Client: The target is F0F1 ATP synthase subunit delta from Nautiliaceae: MIVDKYVKALLLSLNENEVVEVYEAVAKLSLVAKEPKFILLVKSPLLTVDEKVDFLSKTAECENSKFKNFLRILIENKRIDLIKEIYKKLYAEVSKMFNTYAGTVIGKVSEDTLKAIEDKLSKEFNATIKLKLKDEDLKGIKVLVDVLDVEIAVVEDRIKQNLIDTIIKAI

The starting design is a 69-residue minibinder: DEDEDEEEDLLYETEVERRAARVLRRRFAELAKDGIYAKRPGLLSIAALLAIAFLRQQGPEFIELIAAQ

How does it sit?

Consultant: All structures and binding outcomes here are computed, not measured. Residues numbered above 100 are the target's; the rest are the binder's.

Helix 3 supplies the hydrophobic core, with L43, I46, L50 and F54 against a target surface that includes L121, I141, I152 and V154. Helix 2 meets I164, I167 and I168, while I66 on helix 4 touches L163. Binder residues E7, E8 and R40 form salt bridges with K123, K120 and E124, respectively. Each candidate is compared with the parent sequence, the best design so far.

Client: Are E7->D and L31->A tolerated without loss of affinity?

Consultant: Yes, predicted affinity is about unchanged, so the parent sequence stays. The shorter D7 loses the K123 salt bridge, while A31 still reaches I168. Neither that bridge nor the full leucine appears essential.

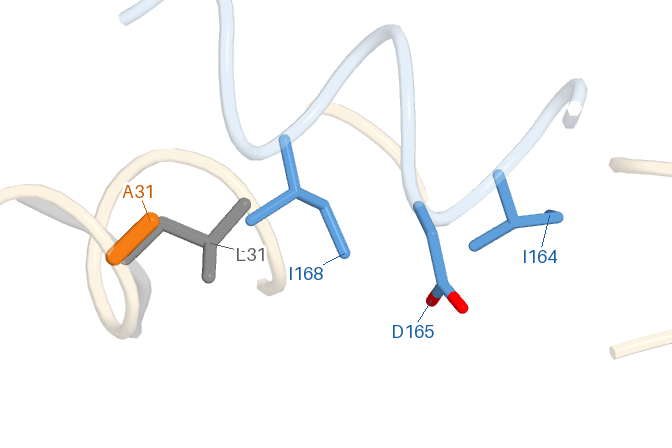
L31->A is shown near I164, D165 and I168, with the old side chain gray, the new one orange and target residues blue. The close-ups each come from a single predicted structure, whose polar contacts are dashed; the text counts only contacts that most of the models share.

Client: Do R27->W and G59->D cost us anything in binding?

Consultant: No cost; predicted binding holds, though neither substitution is kept. On helix 2, W27 trades arginine's contact with I164 for N162 and L163, perhaps an even exchange. Loop position 59 has no lasting target contact either way.

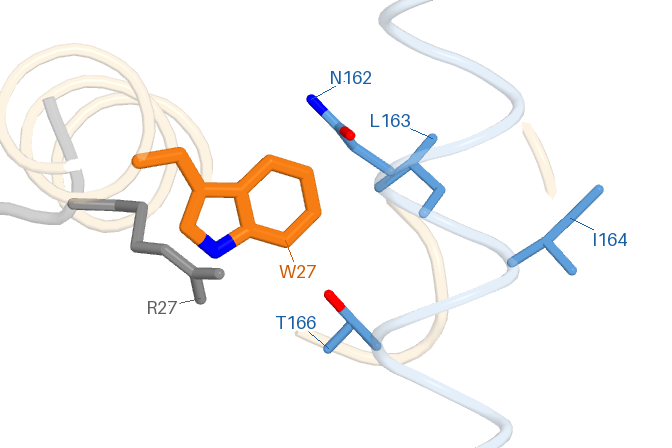
R27->W is shown beside target residues N162, L163 and I164.

Client: Does the variant with R27->F and P41->Y hold onto the target as well as before?

Consultant: No, it is predicted to hold on less well. Originally R27 meets I164, and P41 grazes E124 from the start of helix 3. This candidate cannot be placed reliably on the target, so contacts cannot explain the loss.

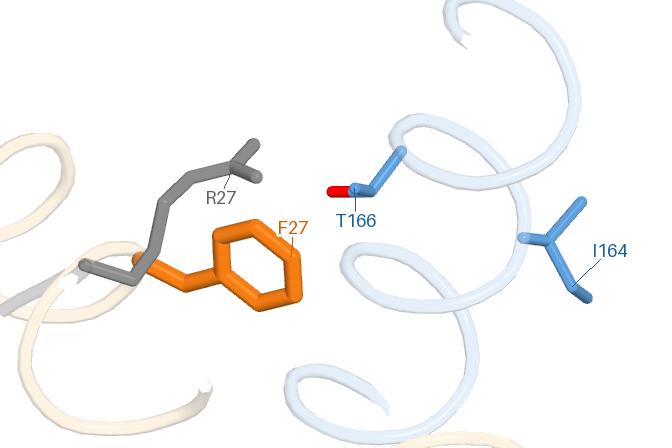
R27->F appears with target residues I164 and T166.

Client: Assume E8->Q and A47->E are introduced. Is binding predicted to drop?

Consultant: No, it is predicted to stay level, and the parent sequence stands. Neutral Q8 gives up the K120 salt bridge, and the E7 bridge also goes. On helix 3, E47 rests against I152, which alanine only skims, possibly compensating.

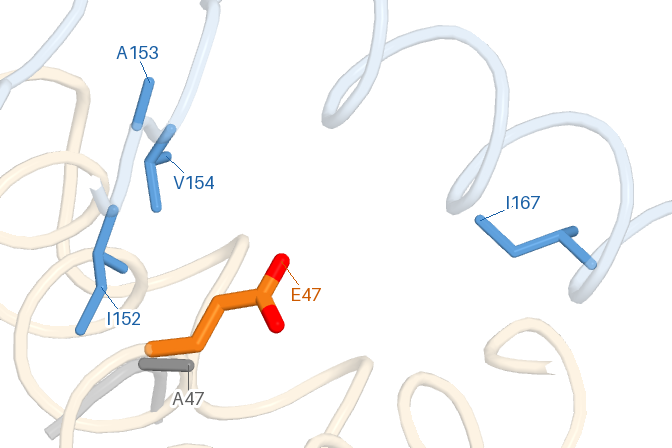
A47->E is drawn near target residues I152, A153 and V154.

Client: Does the binder bind better with G42->K and L55->Y?

Consultant: No, about the same in the predictions, so neither is adopted. K42 loses glycine's backbone hydrogen bond to E124, while the larger Y55 makes fuller contact with I159. Binder S45 also gains a hydrogen bond to K120, so these helix 3 changes may cancel out.

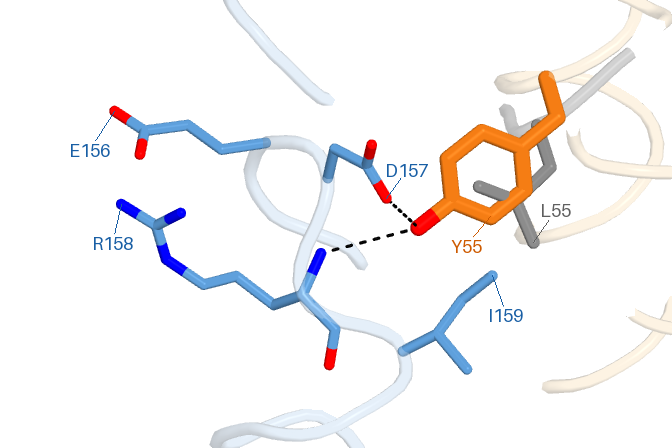
L55->Y is shown with target residues E156 through I159.

Client: Gain, loss or no change from L31->K and I46->W?

Consultant: A predicted loss. In the parent sequence, L31 touches I168 and I46 nestles among K120, L121 and I152; the candidate has no dependable bound arrangement. A charge beside I168 or a bulky ring in the core could be responsible.

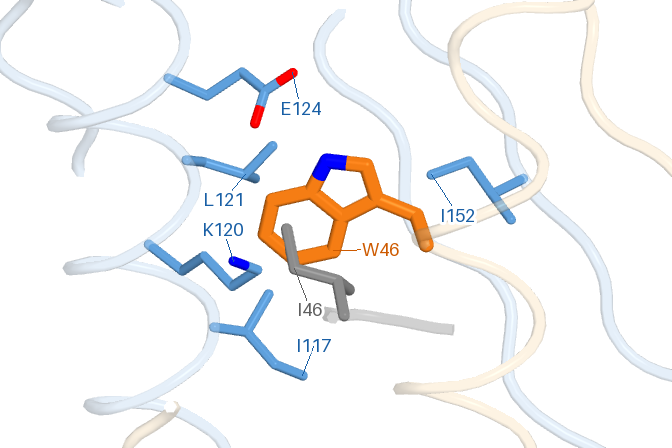
I46->W appears among target residues K120, L121 and I152.

Client: Are R40->Y and I66->W tolerated without loss of affinity?

Consultant: Yes, and predicted affinity even improves, so both enter the parent sequence. Loop residue Y40 still lies against E124 and F125, without arginine's salt bridge or hydrogen bond. W66 keeps the L163 contact and adds I159, including a hydrogen bond to its backbone, while binder Q58 gains one to K160. Broader aromatic surfaces plausibly suit both patches, though neither substitution can take sole credit.

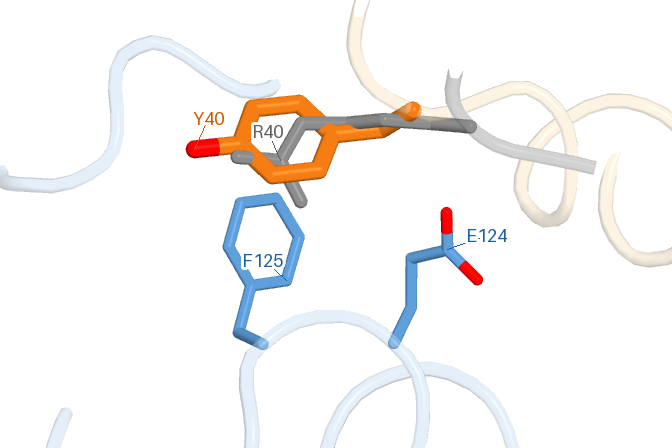
R40->Y is shown beside target residues E124 and F125.

Client: Do E7->D and I46->V cost us any binding?

Consultant: No, modelled binding gains, and both are carried forward. Here D7 retains the K123 salt bridge, and V46 keeps isoleucine's partners K120, L121 and I152. Binder L49 additionally reaches I117. The smaller valine may let helix 3 settle better, but such similar contacts leave the cause uncertain.

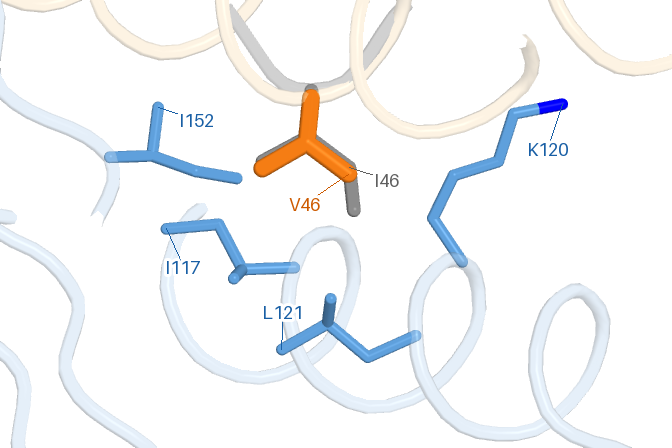
I46->V is drawn with target residues I117, K120, L121 and I152.

Client: With Y40->R and F54->Y, does the binder hold on as well as before?

Consultant: No, it is expected to hold on less well. R40 recovers its salt bridge and hydrogen bond with E124. Y54 keeps phenylalanine's contacts with K139, G140, I141 and E156, and adds a hydrogen bond to E156. These polar bonds may not repay the cost of shedding water; the contacts alone do not explain the decline.

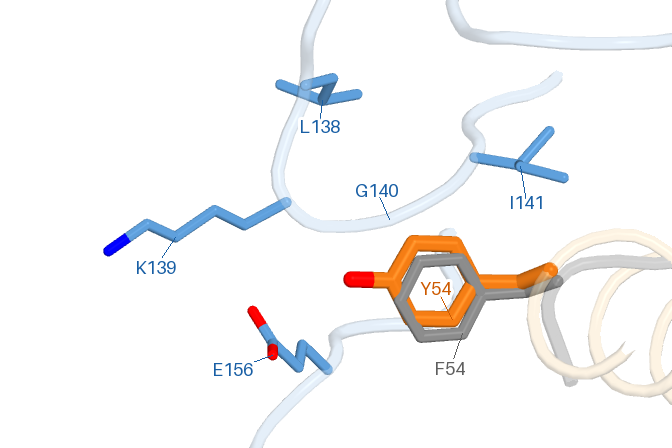
F54->Y appears near target residues K139, G140, I141 and E156.

Client: Suppose we introduce L11->F and F62->M. Is binding predicted to drop?

Consultant: No, it is predicted to rise, and both join the parent sequence. Loop residue F11 covers T113 and A116, where leucine only brushes A116. On helix 4, flexible M62 keeps K160 and adds L163. Binder D9 gains a salt bridge to K120, and L49 exchanges its earlier partners for K120. Better coverage on both flanks of the core may explain the gain.

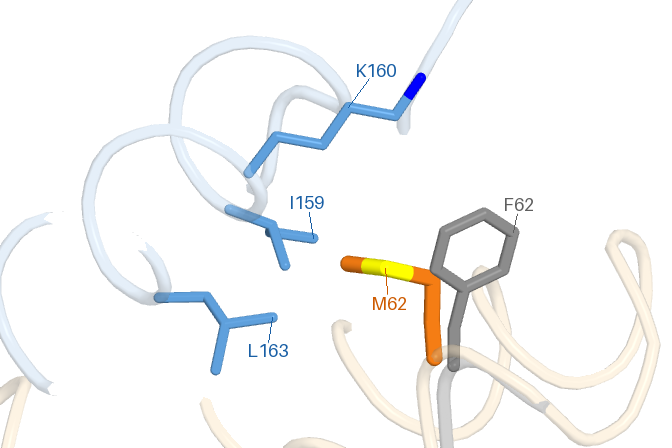
F62->M is shown with target residues I159, K160 and L163.

Client: Is the target bound better with L50->W and M62->E?

Consultant: No, predicted binding is far worse. L50 fits among I117, I141, V143, I152 and V154. Tryptophan loses I117, V143 and I152, reaching toward E156 and I159 as the binder shifts. Charged E62 loses K160 and scarcely meets L163. An overfilled core is a likely cause, though lost helix 4 packing may contribute.

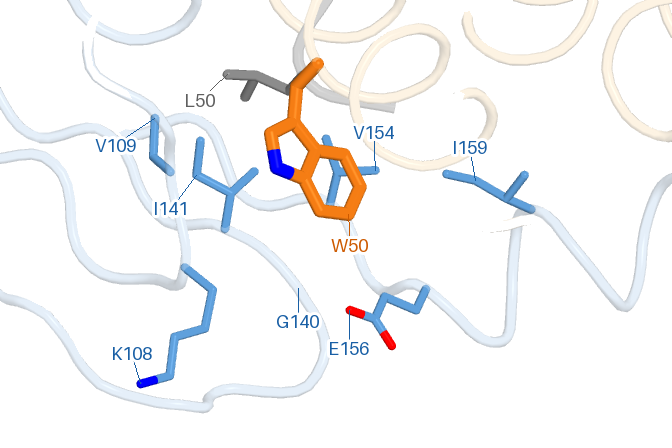
L50->W is drawn among target residues I141, V154, E156 and I159.

Client: Gain, loss or no change from F11->L and P41->R?

Consultant: A large predicted loss. L11 leaves T113 and A116 for K120, and the D9 salt bridge disappears, although D7 and E8 form their own. R41, like proline, hardly touches E124. Losing the aromatic cover may matter, as may losing proline's rigidity at the start of helix 3.

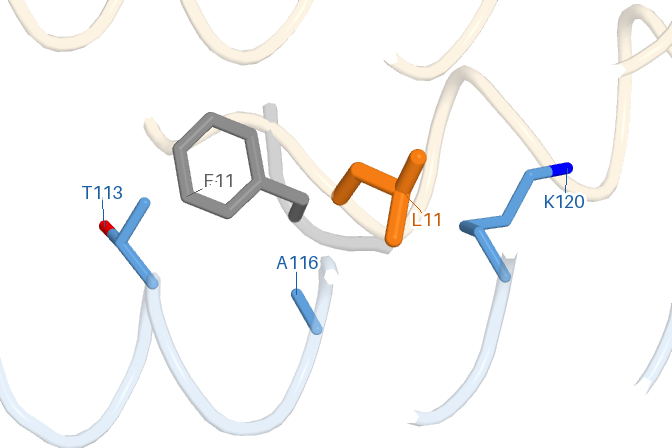
F11->L appears beside target residues T113, A116 and K120.

Client: Are R27->L and Y40->I tolerated without loss of affinity?

Consultant: No, predicted affinity falls sharply. L27 rests on N162, which arginine only grazes in this parent sequence. I40, however, loses F125 and most contact with E124. Branched isoleucine may lack the reach that tyrosine and arginine share, though its effect is not isolated.

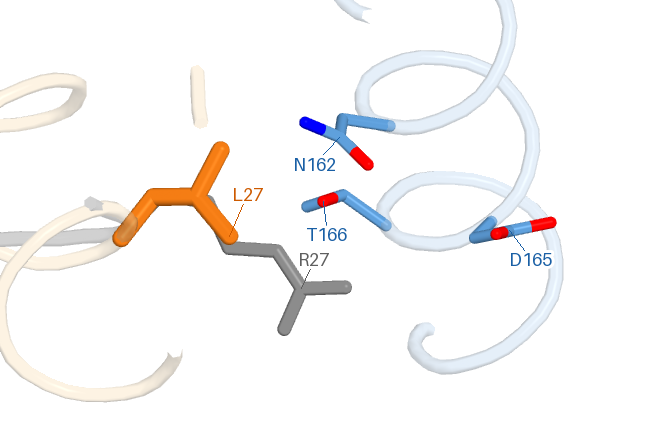
R27->L is shown near target residues N162, D165 and T166.

Client: Do L43->F and W66->V cost us anything?

Consultant: Yes, a great deal of predicted binding. F43 adds V150 to leucine's contacts with F125 and I152, but binder residues I36, Y40 and A51 each lose a partner, suggesting crowding. Small V66 keeps L163 but gives up tryptophan's reach to I159 and N162.

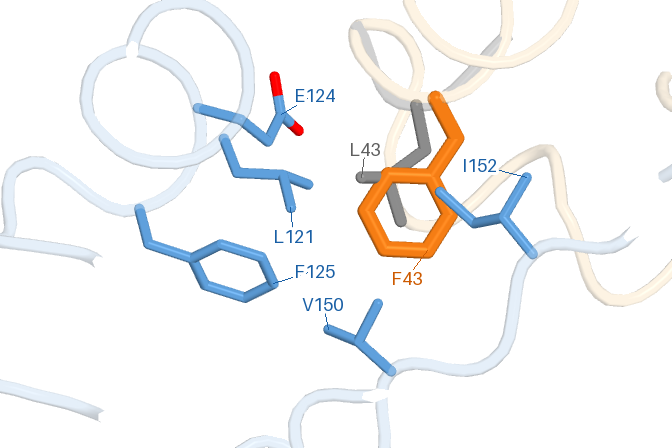
L43->F is drawn with target residues F125, V150 and I152.

Client: Does the candidate with F11->E and W66->V hold on as well as its parent sequence?

Consultant: No, its modelled hold is weaker. E11 gains a K120 salt bridge but loses T113, and D9 loses its own bridge to K120. V66 again touches only L163. Both candidates carrying V66 decline, which suggests, without proving, that the large ring matters.

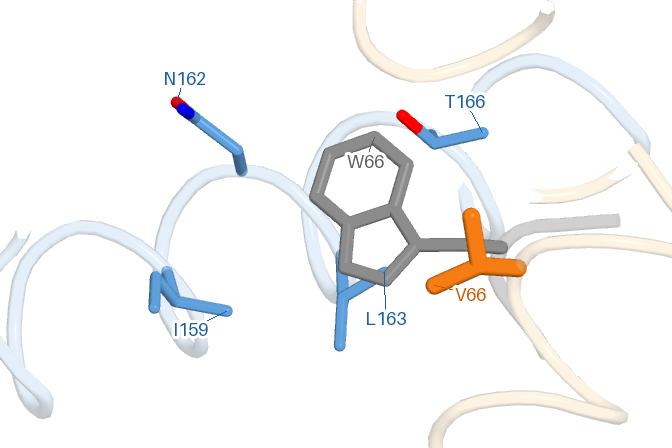
W66->V appears with target residues I159, N162 and L163.

Client: Assume E30->R and A51->I are introduced. Is binding predicted to drop?

Consultant: Yes, it is predicted to drop steeply. On helix 2, R30 loses glutamate's faint contact with K169, possibly through charge repulsion. I51 keeps V154 and adds I159, but binder M62 loses K160 and L163, and L65 also leaves L163. Extra bulk on helix 3 may lift part of helix 4 away.

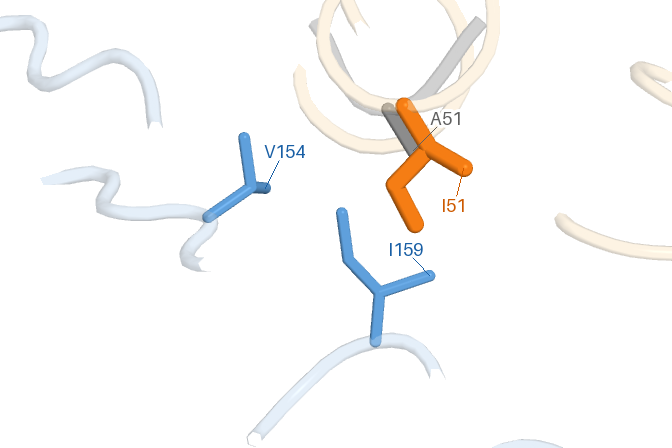
A51->I is shown beside target residues V154 and I159.

Client: Which design comes out best overall?

Consultant: The one carrying E7->D, L11->F, R40->Y, I46->V, F62->M and I66->W. Its interface is confidently modelled, and it is predicted to bind far better than the starting design: DEDEDEDEDLFYETEVERRAARVLRRRFAELAKDGIYAKYPGLLSVAALLAIAFLRQQGPEMIELWAAQ

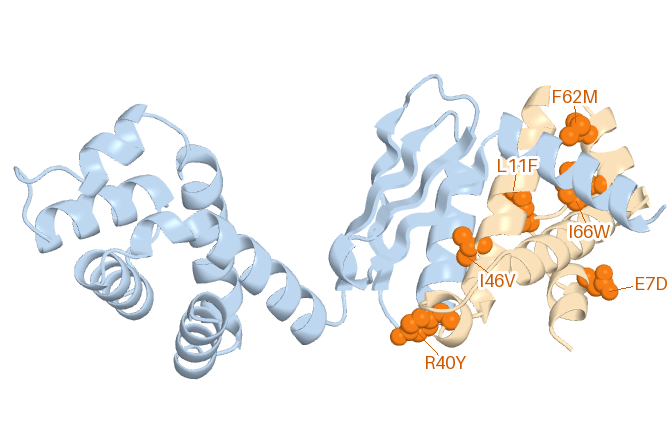
The whole final complex is shown with the target pale blue, the binder pale orange and side chains that differ from the start as orange spheres.

Client: What does this target want from a binder?

Consultant: The predictions favor a closely fitted hydrophobic face on helix 3. That means leucines at 43 and 50, compact valine at 46, small alanine at 51 and phenylalanine at 54, together covering the target around L121, I141, I152 and V154.

Around that core, they favor aromatic rings: F11 over T113 and A116, Y40 against E124 and F125, and W66 across I159, N162 and L163, with flexible, nonpolar M62 alongside.

They argue against enlarging 43, 46, 50 or 51, shrinking 66, replacing P41, or putting a negative charge at 11 or 62. Extra salt bridges and hydrogen bonds bring no dependable gain. Because the substitutions come in pairs, each preference is an inference, but the pattern favors a snug core with broad hydrophobic contact at its edges.